# Nanobody substitutions at a strand and helix of a DUF6950 protein

This site on a DUF6950 domain-containing protein from Hyphomicrobiales mixes nonpolar side chains, exposed strand backbone and a polar, acidic loop. A binder has to cover the greasy parts while compensating any polar groups it takes out of water. All structures and binding effects described here are computed, not measured.

Target sequence: MTIEEFMTAEAAKPFRWGKTDCASTADRWVRIVTGFSPMSVFGRQHQTEEEARQWLREPGSIAVAVNRVMRASGFRKTKEPASGDVGLIIHDGKLCMAIHTGSIWFSRDENGLIGAPLNSVWKAWRIECL

Starting nanobody: QVQLQESGGGLVQAGGSLTLSCAVSGLTSGISAMGWFRQAPGKEREFVAAIMWRVGFAYYTDSVKGRFTISRDNAKNTVFLQMNSLKPEDTAVYYCAAIEGSFYTLSPKPEIYDYWGQGTQVTVSS

This is the structural model for those sequences.
């Protein structure tokens, strides 16, 4: 599945915490690329905005949680992300998981779909089959 | 001054087609996204379709998928809505809207849009 096909399929879905939020969307892409879902194996589940917000209220908690899950999964950080890689962007004062499309960082939140400039990423991980 | 100018509305029989267009001028920071909303008498304004400007990615509400196509002409700062297989329930005032900025946000929520057109009436007779 190409990243453009993935984006089209994901855009057709309504936003739902725990199903189609930014973390779940990025995790689904990683599963497509690698056959492995980092969040299913090492992550925490969240079903509501309140659960996700509690996760975020701890200082650095999404950044710490994502970094831990990615490290445990064996994905390495990269300063030169490329198409198919996953990263954290800052949008409206929040960290959001995003997918590098080659031209933008693709993400989403409760307000809609997000296309962020390539230079807006805070941290990125190389996503490849090992 | 930012202006959105809609055209292409009108009266059409069920099963017919219309093309709406909307040109935007006066933006200083570029177009992030453009969208179409509609409002039927006595109803809330609802999302129809939107396009993420730089990459051309489009998003549709379920009731118009397969019938409506959003597109844009980057050189003319113009968004289009091709409406096919029109139904009486598509009757509404259609509003063009724009998000200005450096992020290419695409949202079904009207409060995210910075600028709005005056609207153009689409009437689908049975």
């Amino acid at each position: 599945m190409t990243i453009e096909e993935f984006m089209t399929a994901e855009a057709a879905k309504p936003f739902r915490w725990g199903k189609t939020d930014c973390a779940s969307t990025a995790d689904r892409w990683v599963r497509i690329v690698t056959g492995f879902s980092p969040m299913s194996v090492f992550g925490r589940q969240h079903q509501t905005e309140e659960e996700a917000r509690q996760w975020l209220r701890e200082p650095g908690s999404i950044a710490v949680a994502v970094n831990r899950v990615m490290r445990a999964s064996g994905f390495r950080k990269t300063k030169e992300p490329a198409s198919g890689d996953v990263g954290l962007i800052i949008h409206d004062g929040k960290l959001c998981m995003a997918i590098h499309t080659g031209s933008i960082w693709f993400s989403r939140d409760e307000n809609g779909l997000i296309g962020a400039p390539l230079n807006s990423v805070w941290k990125a991980w190389r996503i490849e089959c090992l | 001054q930012v202006q959105l100018q809609e055209s292409g509305g009108g009266l059409v029989q069920a099963g017919g087609s219309l093309t709406l267009s909307c040109a935007v001028s006066g933006l200083t920071s570029g177009i992030s996204a453009m969208g179409w909303f509609r409002q039927a008498p006595g109803k809330e304004r609802e999302f129809v379709a939107a396009i993420m400007w730089r990459v051309g990615f489009a998003y549709y509400t379920d009731s118009v998928k397969g019938r409506f196509t959003i597109s844009r002409d980057n050189a003319k700062n113009t968004v289009f809505l091709q409406m096919n297989s029109l139904k009486p329930e598509d009757t509404a005032v259609y509003y063009c809207a724009a998000i200005e900025g450096s992020f290419y946000t695409l949202s079904p929520k009207p409060e995210i849009y910075d600028y709005w057109g005056q609207g153009t009436q689409v009437t689908v007779s049975s």

Numbering is sequential along each chain and follows no antibody scheme. The binder's CDR2 lies against the target's helix at Met7 to Ala11 and also touches target Ile104 and Gly115. CDR3 pairs with the target strand at Leu113 and Gly115 and reaches the loop at Glu110 and Asn111. Every substitution is in the binder, and each mutant is made from, and compared with, the best design so far.

## 1. Ile112Ser

Ile112Ser is predicted to be deleterious. In CDR3, Ile112 packs against target Asn111, whereas the serine mutant cannot be placed with confidence. A small polar side chain probably covers too little of that loop.

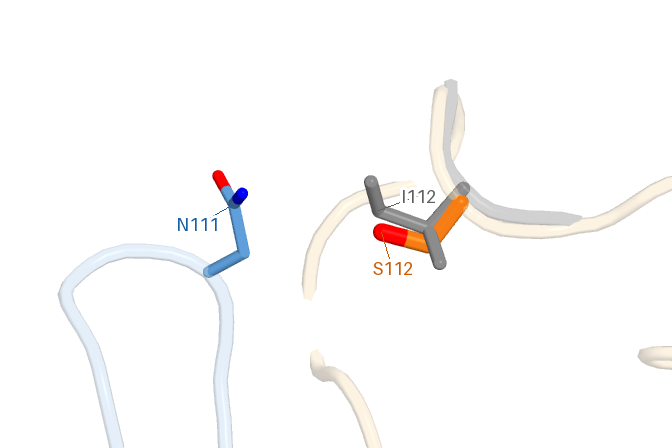
Ile112Ser laid onto the earlier pose near target Asn111, with the old side chain gray, the new one orange and target residues blue. These views use one predicted model apiece and draw its polar contacts as dashes; some don't hold up in repeat predictions, and the text doesn't count them.

## 2. Tyr104Asp

Tyr104Asp is expected to enhance affinity greatly and is carried forward. Like the tyrosine, this CDR3 aspartate rests on target Gly115 and hydrogen bonds to it backbone to backbone. Binder Phe103 loses touch with target Ala116, and binder Lys109 stops packing on target Asn111. These contacts do not explain the gain, though a short side chain may fit more easily over the strand.

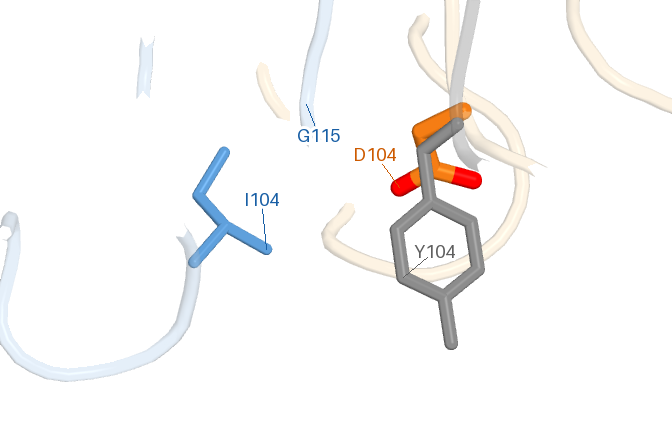
Tyr104Asp with target Ile104 and Gly115.

## 3. Val55Leu

Val55Leu ranks lower. Either side chain at this CDR2 position packs on target Ile104, and the mutant adds a hydrogen bond from binder Thr105 to the target's Leu113 backbone. No lost contact accounts for the result; the more compact valine may simply fit better.

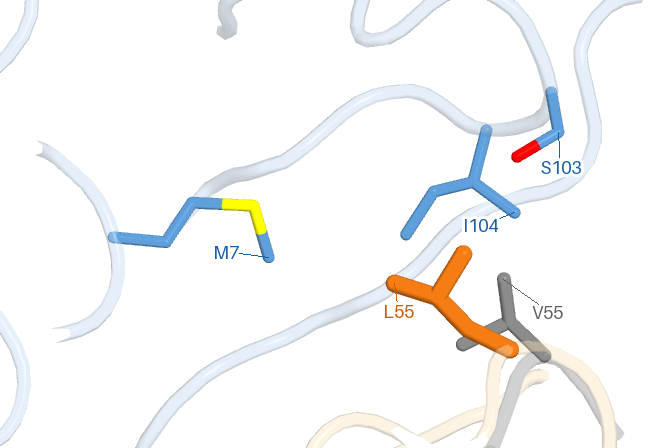
Val55Leu with target Met7, Ser103 and Ile104.

## 4. Met52Val

Met52Val is predicted to diminish binding sharply. Met52 reaches from CDR2 to target Leu113 and Gly115, but with valine no reliable pose emerges. The short, branched side chain probably cannot span the distance to the strand.

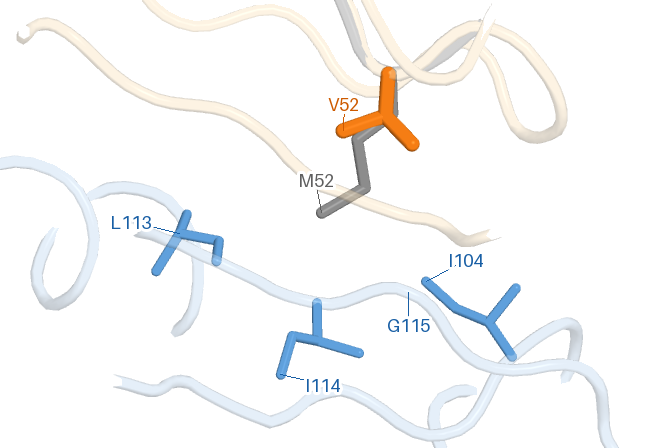
Met52Val laid onto the earlier pose, with target Ile104, Leu113, Ile114 and Gly115.

## 5. Leu106Tyr

Leu106Tyr is predicted to be highly damaging. The tyrosine keeps this CDR3 position's backbone pairing and packing with target Leu113. Around it, binder Tyr59 trades target Ala12 for Leu113, Phe103 regains target Ala116, and Thr105 bonds to the Leu113 backbone. The rearrangement suggests that the ring is awkward to accommodate.

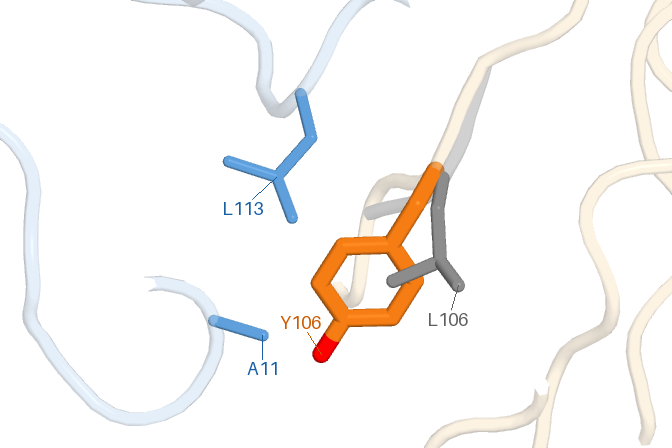
Leu106Tyr with target Ala11 and Leu113.

## 6. Lys109His

Lys109His ranks far lower. The CDR3 lysine hydrogen bonds to the backbone of target Glu110, while histidine makes no lasting contact, although binder Thr105 again bonds to the target's Leu113 backbone. Histidine is shorter and mostly uncharged, which may suit this acidic loop poorly.

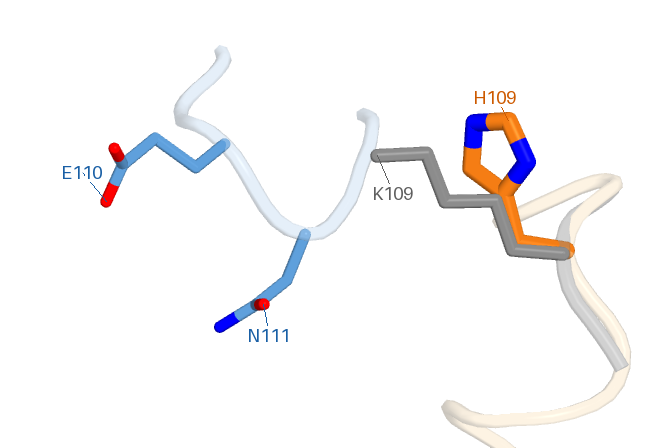
Lys109His with target Glu110 and Asn111.

## 7. Ser107Gly

Ser107Gly is expected to reduce affinity substantially. Ser107 in CDR3 hydrogen bonds to the target's Asn111 backbone, and glycine has no stable contact. New contacts from binder Phe103 to target Ala116 and from Thr105 to the Leu113 backbone do not compensate. Besides removing the hydroxyl, glycine may loosen the loop.

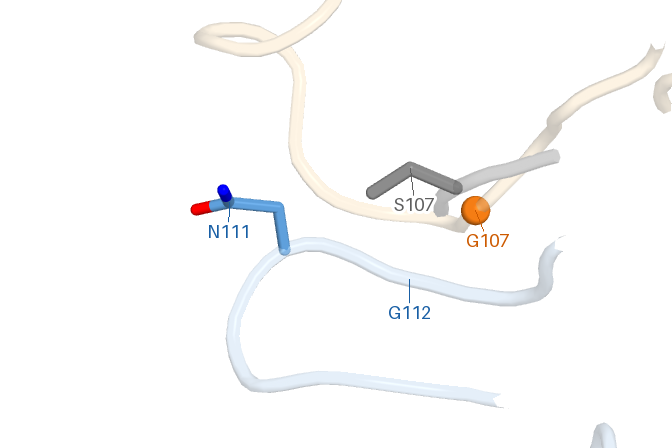
Ser107Gly with target Asn111 and Gly112.

## 8. Asp104Phe

Asp104Phe is predicted to be strongly deleterious. Where aspartate pairs with and packs on target Gly115, phenylalanine leaves the pose uncertain. Together with the earlier tyrosine, this suggests that an aromatic ring sits badly here.

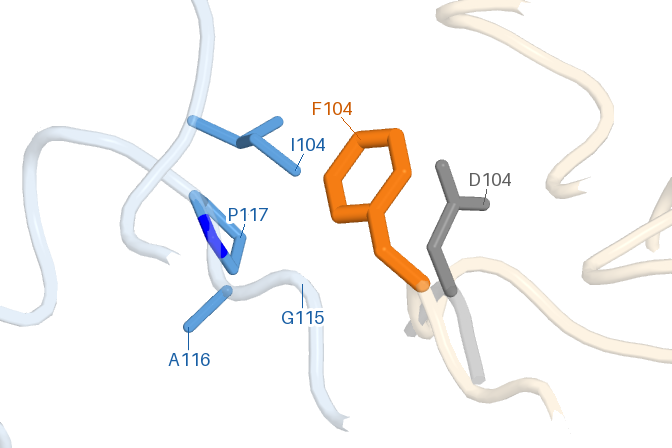
Asp104Phe with target Ile104, Gly115, Ala116 and Pro117.

## 9. Pro108Ser

Pro108Ser is predicted to be beneficial and joins Tyr104Asp in the best design so far. Neither residue has a persistent contact with the target, so the cause is probably indirect. Removing proline's backbone constraint may let CDR3 settle more comfortably.

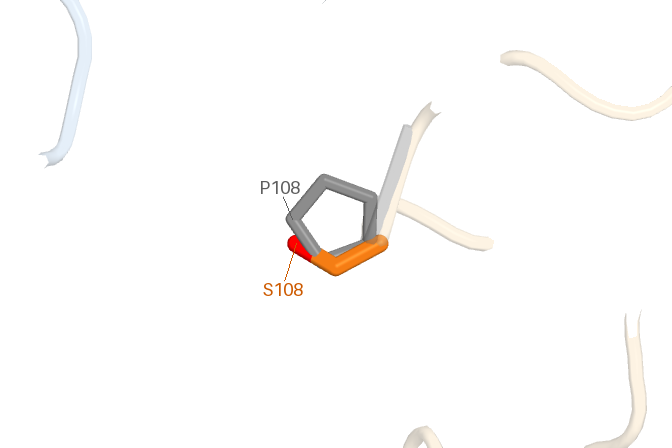
Pro108Ser, with no target residue close enough to be drawn.

## 10. Ile112Leu

Ile112Leu is predicted to diminish binding. Leucine still packs on target Asn111, but binder Ser107 loses its hydrogen bond to that residue's backbone, while Thr105 gains one to target Leu113. Since serine also ranks lower here, isoleucine's shape seems to matter as well as its nonpolar bulk.

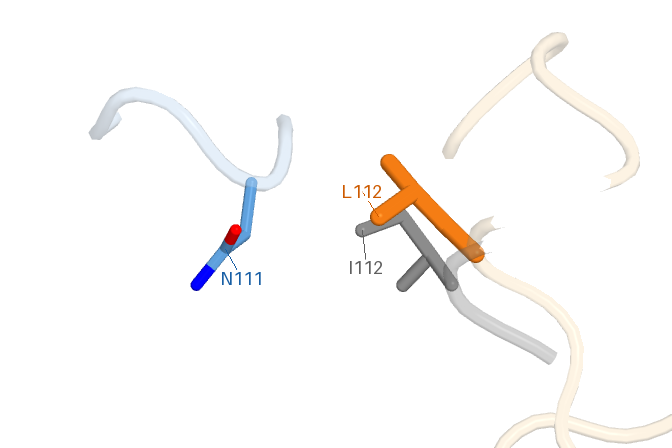
Ile112Leu with target Asn111.

## 11. Asp104Tyr

Asp104Tyr, which restores the starting residue, ranks far lower. The pose shifts: the tyrosine leaves target Gly115, hydrogen bonds to target Asp109 and Asn111, and packs on these, Gly112 and Ile114. The strand pairing slips by a residue, so binder Phe103 and Thr105 now pair with target Gly115 and Leu113. In CDR2, Met52, Val55 and Tyr59 lose target Gly115, Ile104 and Ala11, respectively. The ring's new contacts apparently do not repay that disruption.

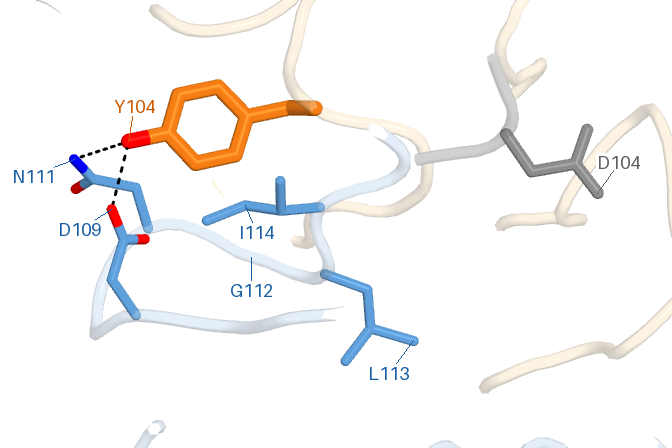
Asp104Tyr with the old binder laid onto the new pose, showing target Asp109, Asn111, Gly112, Leu113 and Ile114.

## 12. Phe103Tyr

Phe103Tyr is predicted to be neutral and is not carried forward. The CDR3 phenylalanine lies on target Pro117, and tyrosine extends that packing to His91 and Ala116. The site appears to have room for the hydroxyl without rewarding it.

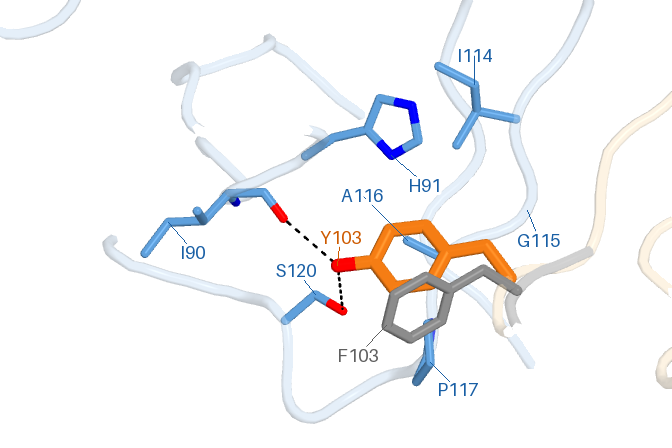
Phe103Tyr with target Ile90, His91, Ile114, Gly115, Ala116, Pro117 and Ser120.

## 13. Leu106Phe

Leu106Phe is expected to reduce affinity greatly. Leucine's pairing and packing with target Leu113 give way to an unreliable pose. Phenylalanine lacks tyrosine's hydroxyl yet also fares badly, which points to the ring's size or shape.

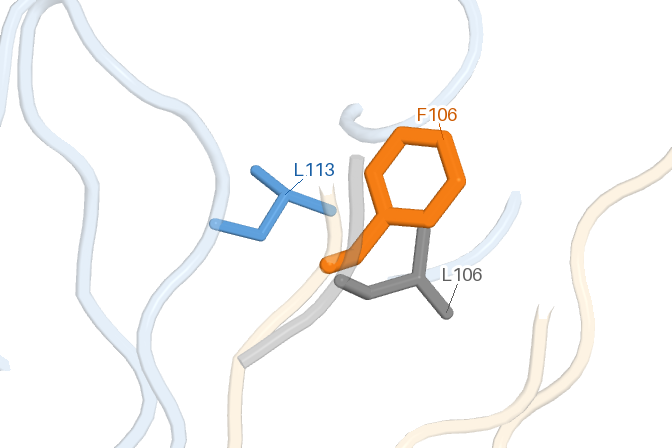
Leu106Phe with target Leu113.

## 14. Leu106His

For Leu106His, the prediction is a steep loss of binding. The mutant has no dependable pose in which to assess the contact with target Leu113. A smaller ring does not help, perhaps because it is still flat and is also polar.

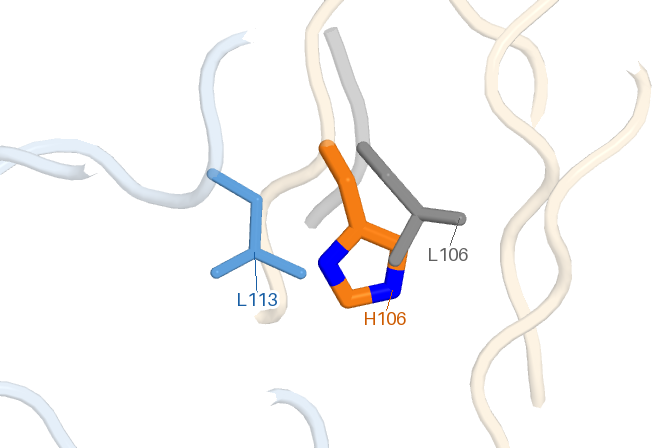
Leu106His with target Leu113.

## 15. Leu106Arg

Leu106Arg is predicted to be severely damaging. Again the leucine's hold on target Leu113 is replaced by an uncertain pose. Arginine is flexible, but it is long and brings charge to a nonpolar contact. Across these substitutions, a compact aliphatic side chain appears to fit best.

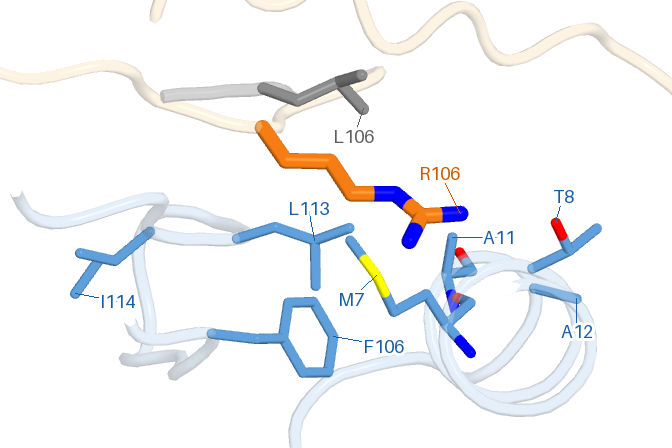
Leu106Arg laid onto the earlier pose, with target Met7, Thr8, Ala11, Ala12, Phe106, Leu113 and Ile114.

## 16. Thr105Arg

Thr105Arg is predicted to boost binding and is kept. The CDR3 threonine only grazes target Leu113, whereas arginine forms a salt bridge with target Asp109 and packs on Asn111. Binder Ser107 and Lys109 lose their hydrogen bonds to the target's Asn111 and Glu110 backbones. The charge pairing plausibly outweighs those losses by giving CDR3 another grip on the same loop.

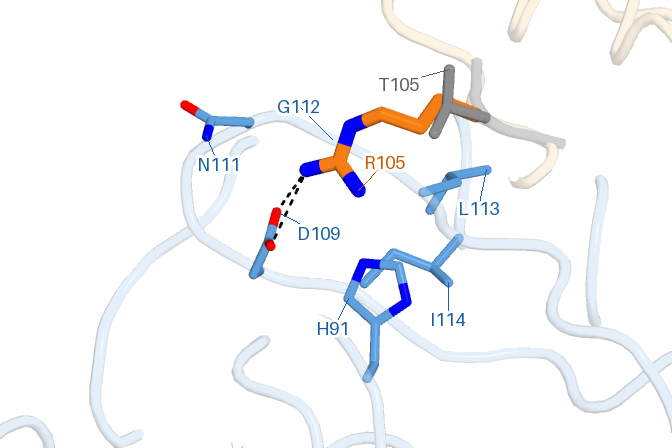
Thr105Arg with target His91, Asp109, Asn111, Gly112, Leu113 and Ile114.

## What the predictions favor

The best design overall is Tyr104Asp/Thr105Arg/Pro108Ser. It ranks far higher than the starting nanobody, and its interface is modelled with confidence.

Final sequence: QVQLQESGGGLVQAGGSLTLSCAVSGLTSGISAMGWFRQAPGKEREFVAAIMWRVGFAYYTDSVKGRFTISRDNAKNTVFLQMNSLKPEDTAVYYCAAIEGSFDRLSSKPEIYDYWGQGTQVTVSS

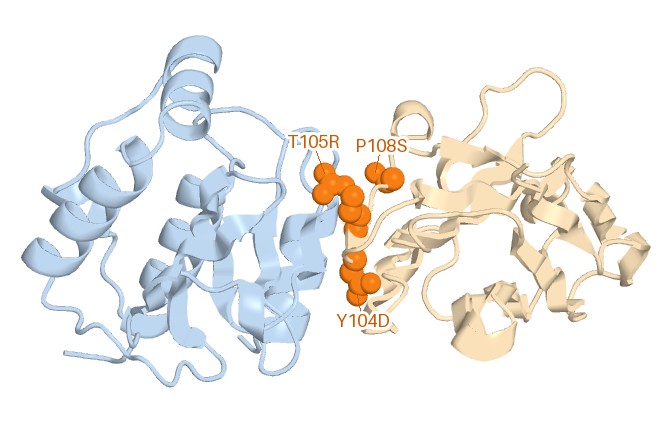
The final complex, with the target pale blue, the binder pale orange and side chains that differ from the start as orange spheres.

The predictions favor backbone pairing of binder positions 104 and 106 with target Gly115 and Leu113. Position 104 does best with the short aspartate, and 106 with leucine. Binder Met52 supplies a long nonpolar reach to the same strand, and the compact Val55 covers target Ile104. Binder Phe57 and Tyr59 cover the target helix, though neither is varied here, and either phenylalanine or tyrosine at 103 serves against target Pro117.

At the target's acidic loop, the preference is for arginine at binder 105 facing target Asp109, isoleucine at 112 against target Asn111, and serine over proline at 108. Binder Ser107 and Lys109 are worth keeping, although their substitutions were tested only before Arg105 arrived and their hydrogen bonds disappeared. The changes to avoid are aromatic rings at binder 104 or 106, arginine at 106, shortening Met52, and lengthening Val55.